Scientist: The target is a bacterial DUF6434 domain-containing protein, and the binder is an antibody Fv.

Target: MNKDQKTSPENINWHSATLTRETPITESYKHTQNVRRFMKLQCGEHFKFNRDFMSWIKNGTPKTLGDVADQWLHQEMTNKK

Starting Fv: VH: QVQLQQSGSELVRPGASVKLSCKASGYTFTSYYMHWVKQRPGQGLEWIGTIITKFGFAYYDEKFKNKATLTVDTSSSTAFMQLSSLTSEDSAVYFCTRAGRGSTSGATFAYWGQGTLVTVSA VL: QAVVTQESALTTSPGETVTLTCRSSTGADLENHLANWVQEKPDHFFTGLIGDTNNRLPGVPARFSGSLIGHKAALTITGAQTEDESVYFCALTDGPRAVFGGGTKLTVL

Folding the sequences together gives this model.
């Protein structure tokens, strides 16, 4: 099976889809309660979106929700020091 | 097939340090975080900490933050835990166990190393 | 700081259904603190059973299931077998952090 033939990410329902670390950040990405719930599971219950972080999510740098979670945790650890 | 191979047992004196290893195979090492867990004889399990393998920084239970130091070598797919200033309370079996994909989501605690016995003897 | 509480021991018989429970002393929101169930067999042989509160892990017999019952996570064994005699640990997670319960010794007579 060819890697280029996988299912289109445009079919993601950001409000209800089962989200994983491999879920791609596409142009259809939305800051939904479903995403917030996923991020709290990944990062802990004190996870919070903020304006700068939400802008970063959409700027082309993160490719997946896993990248988003790892960056938030990295920033949390760096800010404690 | 996922495997976590831990280093051999250690017999050490109080006040010394020991460094335990956990070599991973059968999966992409940096895609999953790694937990470390302590089990004293006849006791339950204590979570020590979790290392984010991609970045090499760790979260610790408060009881262990001045006792344990978690590190990784991504080129050899190996996680390490150093225990310092050993006392008899540190005598236990120590396990590495893989987190779900990068964090606790998914099948965390699914795969366990065989354990490393550390005995601290006066 | 949170304590995770499990029954210390339960006894069942082959063919019966038994449910083990797990809760946090702080009343942590189980929607955000997923439960994980681990079986300890003799000689420190640990294997995961349930992740994400209700997801049976690969290779785990179908008689094991996970759920939420009220403010508790639950592990149910439907049709217990003698080889299910083991110690079962619950762990609750908060992002990369975790806390284990004290373990439940299940006896199958």
């Amino acid at each position: 099976m060819n890697k280029d033939q996988k299912t289109s990410p445009e079919n993601i329902n950001w409000h209800s889809a089962t989200l994983t670390r491999e879920t791609p950040i596409t142009e259809s990405y939305k800051h939904t309660q479903n995403v917030r719930r996923f991020m709290k599971l990944q990062c802990g219950e004190h996870f919070k979106f903020n304006r700068d972080f939400m802008s970063w999510i959409k700027n082309g740098t993160p490719k997946t929700l896993g990248d988003v979670a790892d960056q938030w945790l990295h920033q949390e650890m760096t800010n404690k020091k | 097939q996922v495997q976590l191979q831990q280093s051999g047992s250690e017999l050490v004196r109080p006040g010394a340090s020991v460094k335990l290893s956990c070599k991973a195979s059968g999966y992409t090492f940096t895609s999953y975080y790694m937990h470390w867990v302590k089990q004293r004889p006849g006791q339950g399990l204590e979570w020590i900490g979790t290392i984010i393998t991609k970045f090499g920084f760790a979260y610790y239970d408060e009881k262990f933050k001045n006792k344990a130091t978690l590190t990784v070598d991504t080129s050899s797919s190996t996680a390490f835990m150093q225990l310092s200033s050993l006392t008899s309370e540190d005598s236990a079996v120590y396990f590495c166990t893989r987190a779900g994909r990068g964090s606790t989501s998914g099948a965390t605690f699914a795969y366990w190393g065989q354990g490393t016995l550390v005995t601290v003897s006066a | 700081q949170a304590v995770v509480t499990q029954e210390s021991a339960l006894t069942t018989s082959p063919g019966e259904t038994v449910t083990l429970t797990c809760r946090s002393s702080t009343g942590a929101d189980l929607e955000n603190h997923l439960a994980n169930w681990v079986q300890e067999k003799p000689d420190h042989f640990f294997t995961g059973l349930i992740g994400d509160t209700n997801n049976r892990l690969p290779g785990v017999p179908a008689r094991f299931s996970g759920s939420l019952i009220g403010h508790k996570a639950a592990l149910t064994i439907t049709g217990a077998q003698t080889e299910d005699e083991s110690v079962y640990f619950c762990a609750l997670t908060d992002g990369p952090r975790a806390v284990f319960g004290g373990g439940t010794k299940l006896t199958v007579l």

Where does it sit?

Colleague: Against helices bearing L41, Q42, D70, L73, H74 and M77, and loops bearing R21 and E45. Bare residue names are the target's, while HC and LC mark the antibody's heavy and light chains, each numbered sequentially. Every structure and binding verdict here comes from computation, not experiment.

Scientist: Is the HC S105->P mutant worth pursuing?

Colleague: Not for binding, which is predicted to be unchanged. This CDR-H3 serine only grazes Q42, and proline makes no steady contact, so little seems at stake.

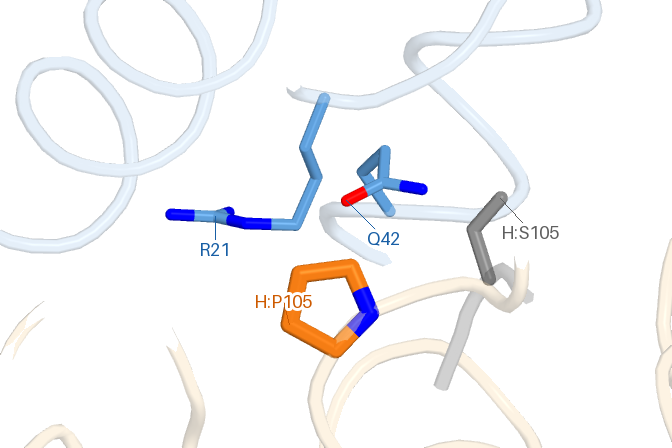
HC S105->P near R21 and Q42, with the old side chain gray, the new one orange and target residues blue. Dashes in these pictures mark polar contacts in a single prediction; the description keeps to bonds found in a majority of the models.

Scientist: Claim: HC F55->N improves on the parent sequence. Agree or disagree?

Colleague: Disagree; predicted binding is about equal. The CDR-H2 ring rests against D70 and H74, and asparagine gives that up. New contacts elsewhere, including a backbone hydrogen bond from HC T104 to Q42, may compensate.

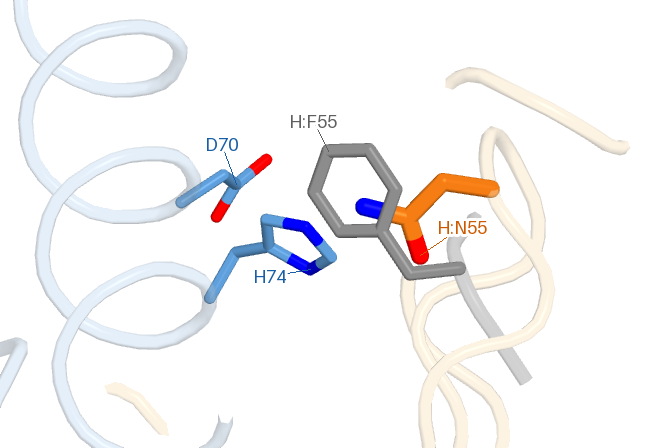
HC F55->N with D70 and H74.

Scientist: Tell me whether HC A58->S leaves binding better or worse.

Colleague: Neither, by the predictions. Alanine and serine both just brush M77 from CDR-H2, and the added hydroxyl finds no target partner.

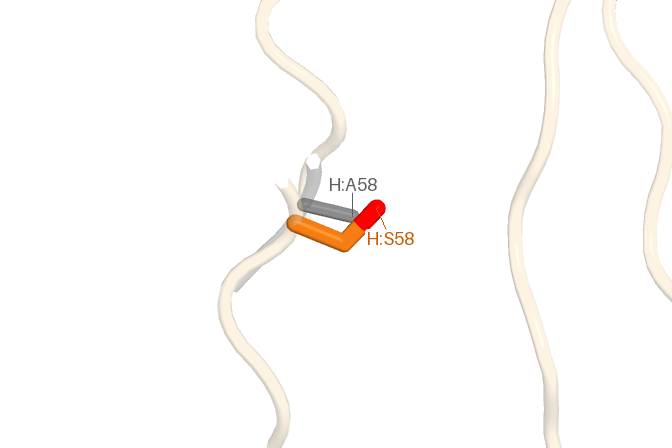
HC A58->S, with no target residue close enough to draw.

Scientist: Your call on LC P96->E: keep, cut or indifferent?

Colleague: Cut; predicted binding worsens. This CDR-L3 proline lies against L73, whereas glutamate only skims C43, G44 and H46. The pose shifts, and LC D94 loses its hydrogen bond to the E45 backbone. A charge is probably a poor substitute for a nonpolar ring beside leucine.

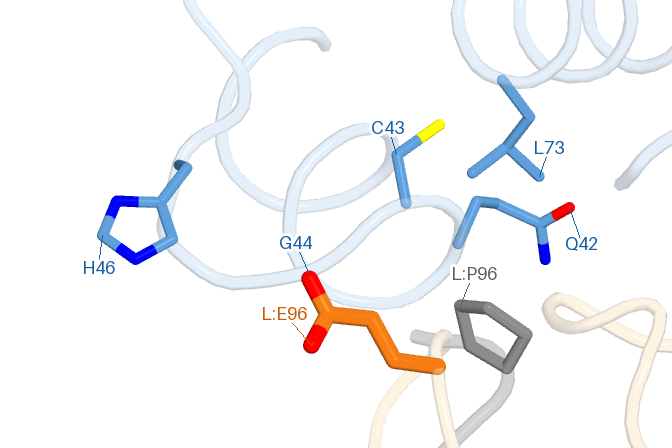
LC P96->E with Q42, C43, G44, H46 and L73.

Scientist: Would HC S103->P bind more weakly or more strongly?

Colleague: Probably neither; the models are roughly level. In CDR-H3, serine grazes Q42, and proline adds only glancing contact with L19 and F38.

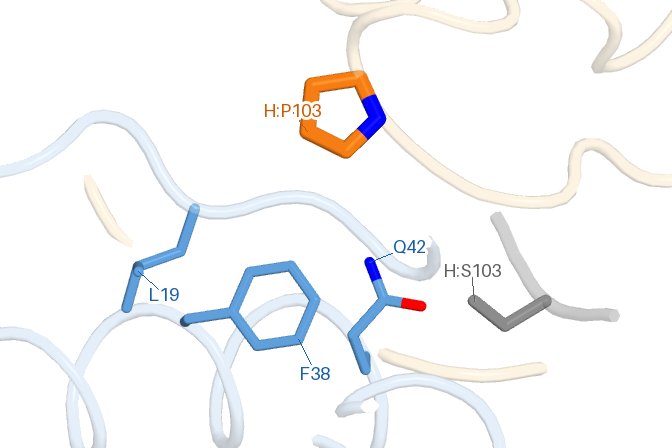
HC S103->P with L19, F38 and Q42.

Scientist: Is LC G95->Y worth pursuing?

Colleague: No, it is predicted to bind worse. The CDR-L3 glycine sits lightly along L41 to G44. Tyrosine presses against C43 and L73, but the pose shifts, breaking the hydrogen bonds from HC Y59 to E76 and LC D94 to the E45 backbone. There may be too little room for it.

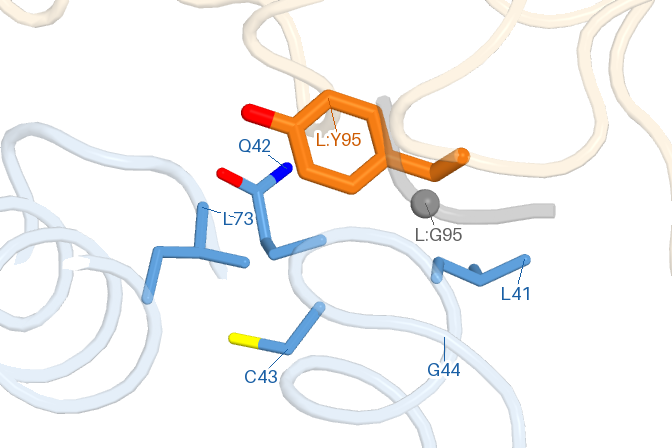
LC G95->Y with L41, Q42, C43, G44 and L73.

Scientist: I'd claim HC R101->E beats the parent sequence. Do you agree?

Colleague: Agreed, predicted binding improves. The CDR-H3 arginine lies against R21, positive beside positive. Glutamate only grazes E22, but HC Y33 now contacts R21 and D70, and the HC G102 backbone hydrogen-bonds to E22. Removing repulsion plausibly lets the loop settle, despite some contacts lost elsewhere. This becomes the parent sequence.

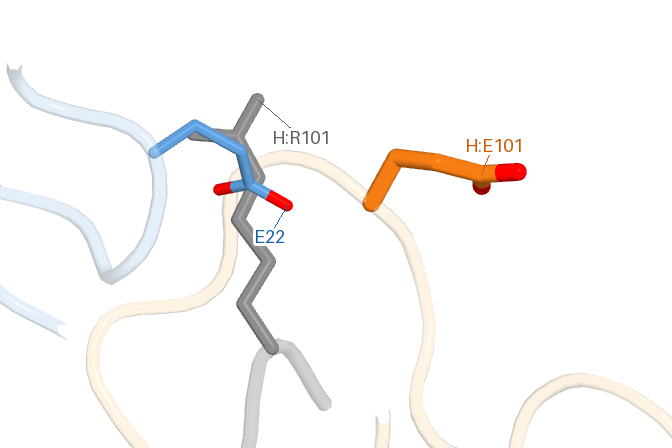
HC R101->E with E22.

Scientist: Does HC F57->T leave binding better or worse?

Colleague: Better, in the predictions. The CDR-H2 phenylalanine covers L73, H74 and M77. Threonine keeps the latter two and hydrogen-bonds to H74, while HC Y59 regains hydrogen bonds to E76 and the L73 backbone. The smaller, polar residue may help its neighbor into place here. It joins the parent sequence.

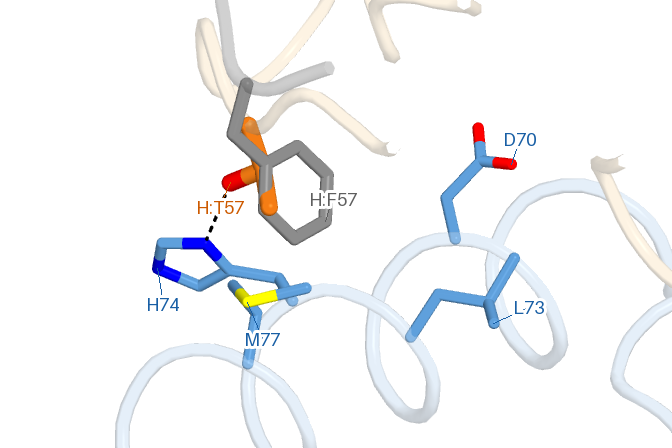
HC F57->T with D70, L73, H74 and M77.

Scientist: Keep, cut or indifferent on HC F55->T?

Colleague: Cut; modelled binding worsens. The ring now spans D70, Q71 and H74, while threonine reaches only H74, and HC T57 stops nestling against that histidine. Since asparagine was tolerated earlier, the ring may matter more in this parent sequence, or threonine may simply fit less well.

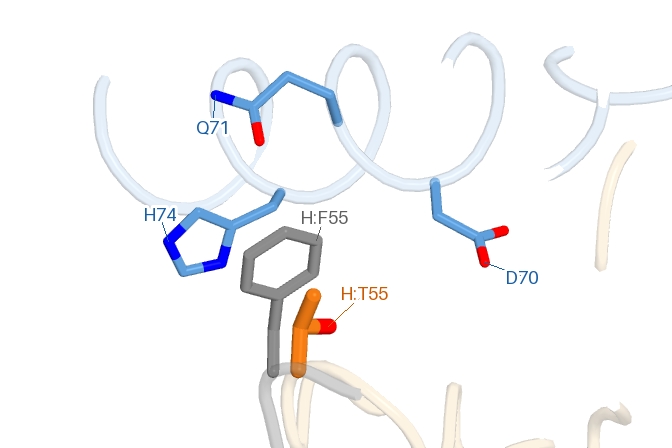
HC F55->T with D70, Q71 and H74.

Scientist: Would HC S103->R be weaker or stronger?

Colleague: Roughly equal, as computed. Both residues hydrogen-bond to R21 backbone to backbone, which needs no particular side chain. Arginine adds contact with T20, but nearby CDR-H3 hydrogen bonds to E22 and Q42 disappear, perhaps cancelling any gain.

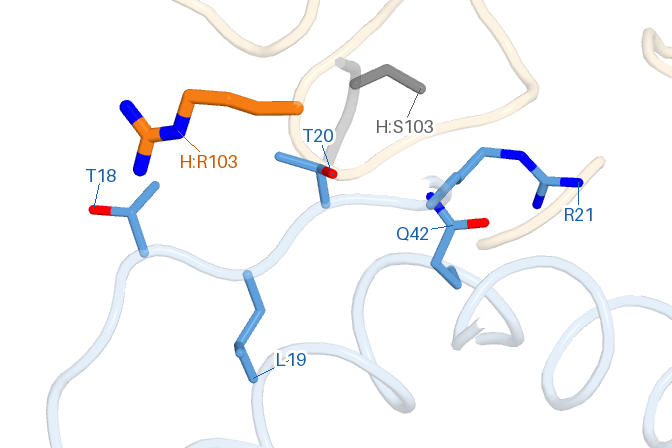
HC S103->R with T18, L19, T20, R21 and Q42.

Scientist: Is HC Y33->R worth pursuing?

Colleague: Yes, it is predicted to bind better. The CDR-H1 tyrosine hydrogen-bonds to R21 and D70 and touches L73. Arginine forms a salt bridge with D70 and hydrogen-bonds to both the side chain and backbone of Q42. HC S31 and HC Y32 also gain bonds to R21 and E22, respectively. This network apparently outweighs the new like charge near R21. The mutation enters the parent sequence.

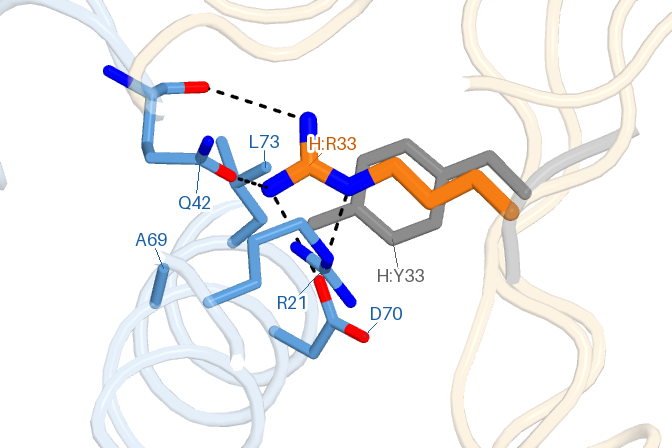
HC Y33->R with R21, Q42, A69, D70 and L73.

Scientist: Claim: LC N32->D is a better binder. Agree or disagree?

Colleague: Disagree; it is predicted to be about equal. The CDR-L1 asparagine hydrogen-bonds to E45. Aspartate still touches E45, but trades that bond for a like charge. The contacts don't explain why this costs so little.

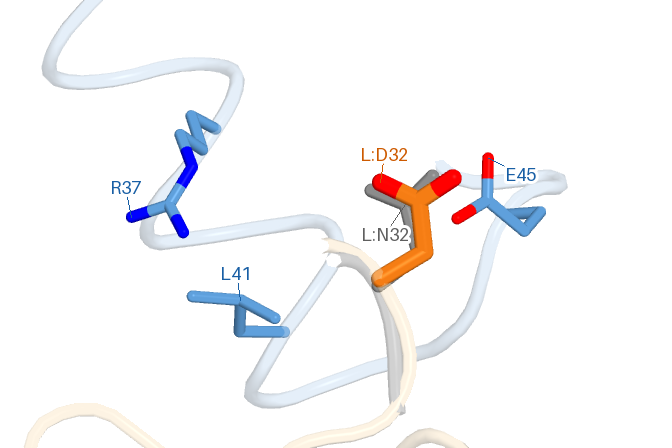
LC N32->D with R37, L41 and E45.

Scientist: Tell me whether LC G95->L makes binding better or worse.

Colleague: Worse, according to the models. Leucine leans on L41 and Q42, which glycine only skims, but HC R33 loses its bond to the Q42 backbone and HC K54 its salt bridge with D67. As with tyrosine, added bulk seems to disturb contacts elsewhere.

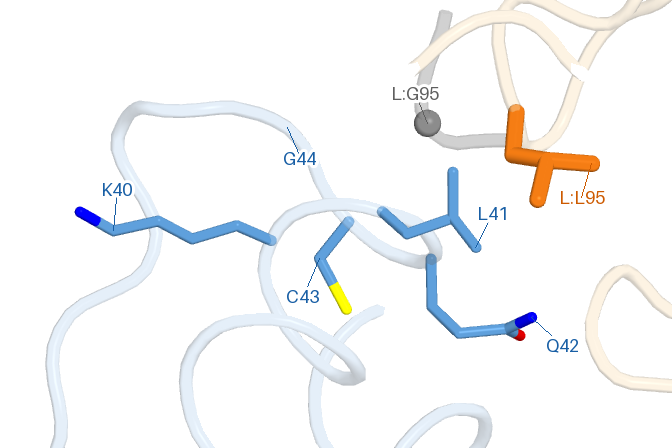
LC G95->L with K40, L41, Q42, C43 and G44.

Scientist: What's your call on the reversal, HC T57->F?

Colleague: Indifferent; predicted binding is flat, so threonine stays. Phenylalanine recovers L73 but forfeits the H74 hydrogen bond, and HC Y59 loses its bonds to L73 and E76. Threonine's earlier advantage seems to depend on context, perhaps mattering less with HC R33 present.

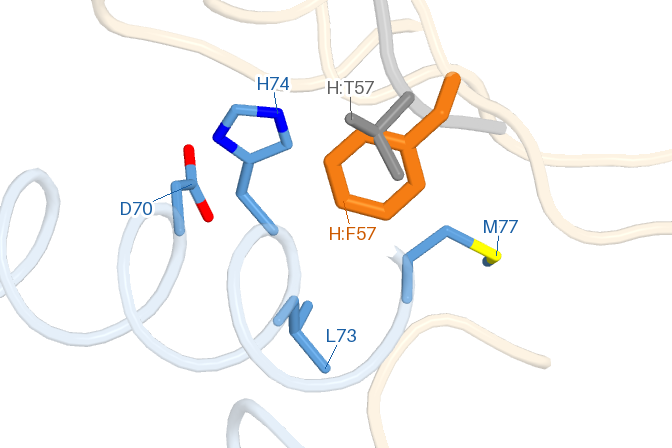
HC T57->F with D70, L73, H74 and M77.

Scientist: Would HC A58->D weaken or strengthen binding?

Colleague: Probably neither, the models say. Like alanine, aspartate just brushes M77. Some neighboring contacts drop out, including the HC K54 salt bridge, without an evident penalty.

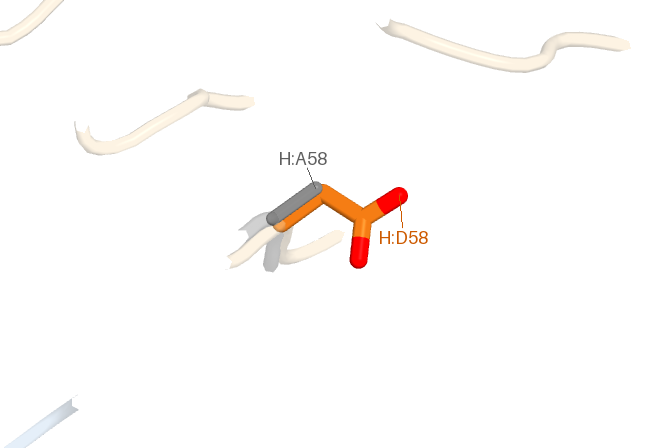
HC A58->D, with no target residue close enough to draw.

Scientist: Is HC A58->S worth pursuing in the current parent sequence?

Colleague: Not for binding; again the prediction is unchanged. Both residues keep the same faint contact with M77, suggesting a peripheral position.

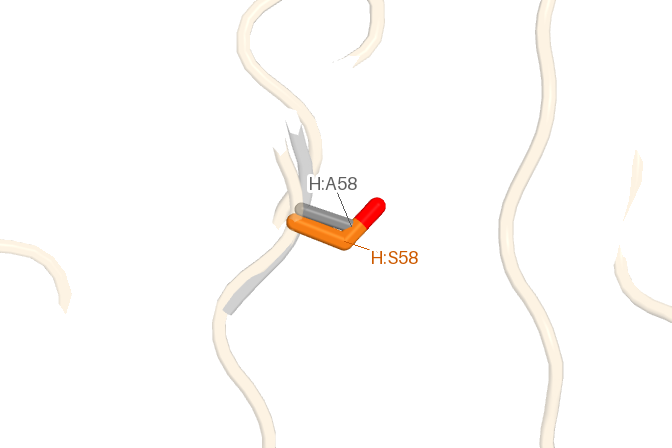
HC A58->S, with no target residue near enough to show.

Scientist: Suppose I claim HC G106->S improves binding?

Colleague: I'd disagree; predicted binding is about equal. Glycine and serine both graze L41 and Q42 from CDR-H3. The HC K54 salt bridge lapses, again with no apparent cost.

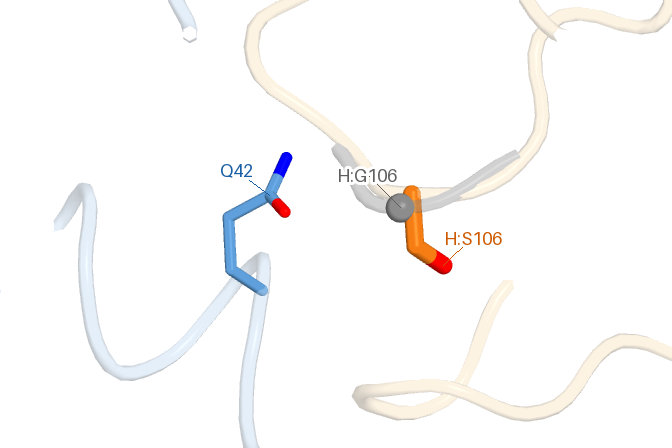
HC G106->S with Q42.

Scientist: Which design comes out best overall?

Colleague: The one carrying HC R101->E, HC F57->T and HC Y33->R. It is predicted to bind far better than the start, with a confidently modelled interface.

Its sequences: VH: QVQLQQSGSELVRPGASVKLSCKASGYTFTSYRMHWVKQRPGQGLEWIGTIITKFGTAYYDEKFKNKATLTVDTSSSTAFMQLSSLTSEDSAVYFCTRAGEGSTSGATFAYWGQGTLVTVSA VL: QAVVTQESALTTSPGETVTLTCRSSTGADLENHLANWVQEKPDHFFTGLIGDTNNRLPGVPARFSGSLIGHKAALTITGAQTEDESVYFCALTDGPRAVFGGGTKLTVL

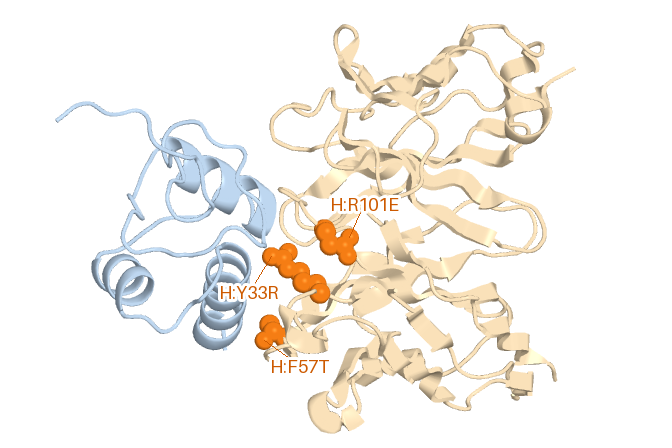
The whole final complex, with the target pale blue, the binder pale orange and side chains differing from the start as orange spheres.

Scientist: So what does this target want from a binder?

Colleague: The predictions favor arginine at HC 33, linking D70 and Q42, and glutamate over arginine at HC 101, near the R21 loop. CDR-H3 holds that loop and Q42 largely through its backbone, and the substitutions at HC 103, 105 and 106 gain nothing.

Along the helix from D70 to M77, they favor keeping the HC F55 ring, with HC Y59 supplying both nonpolar contact and hydrogen bonds. Threonine suits HC 57, though phenylalanine does about as well in the final setting. HC 58 and LC 32 tolerate the changes tried.

In CDR-L3, they favor tiny LC G95 and nonpolar LC P96 against C43 and L73. The changes to avoid are bulk at LC 95, glutamate at LC 96 and threonine at HC 55.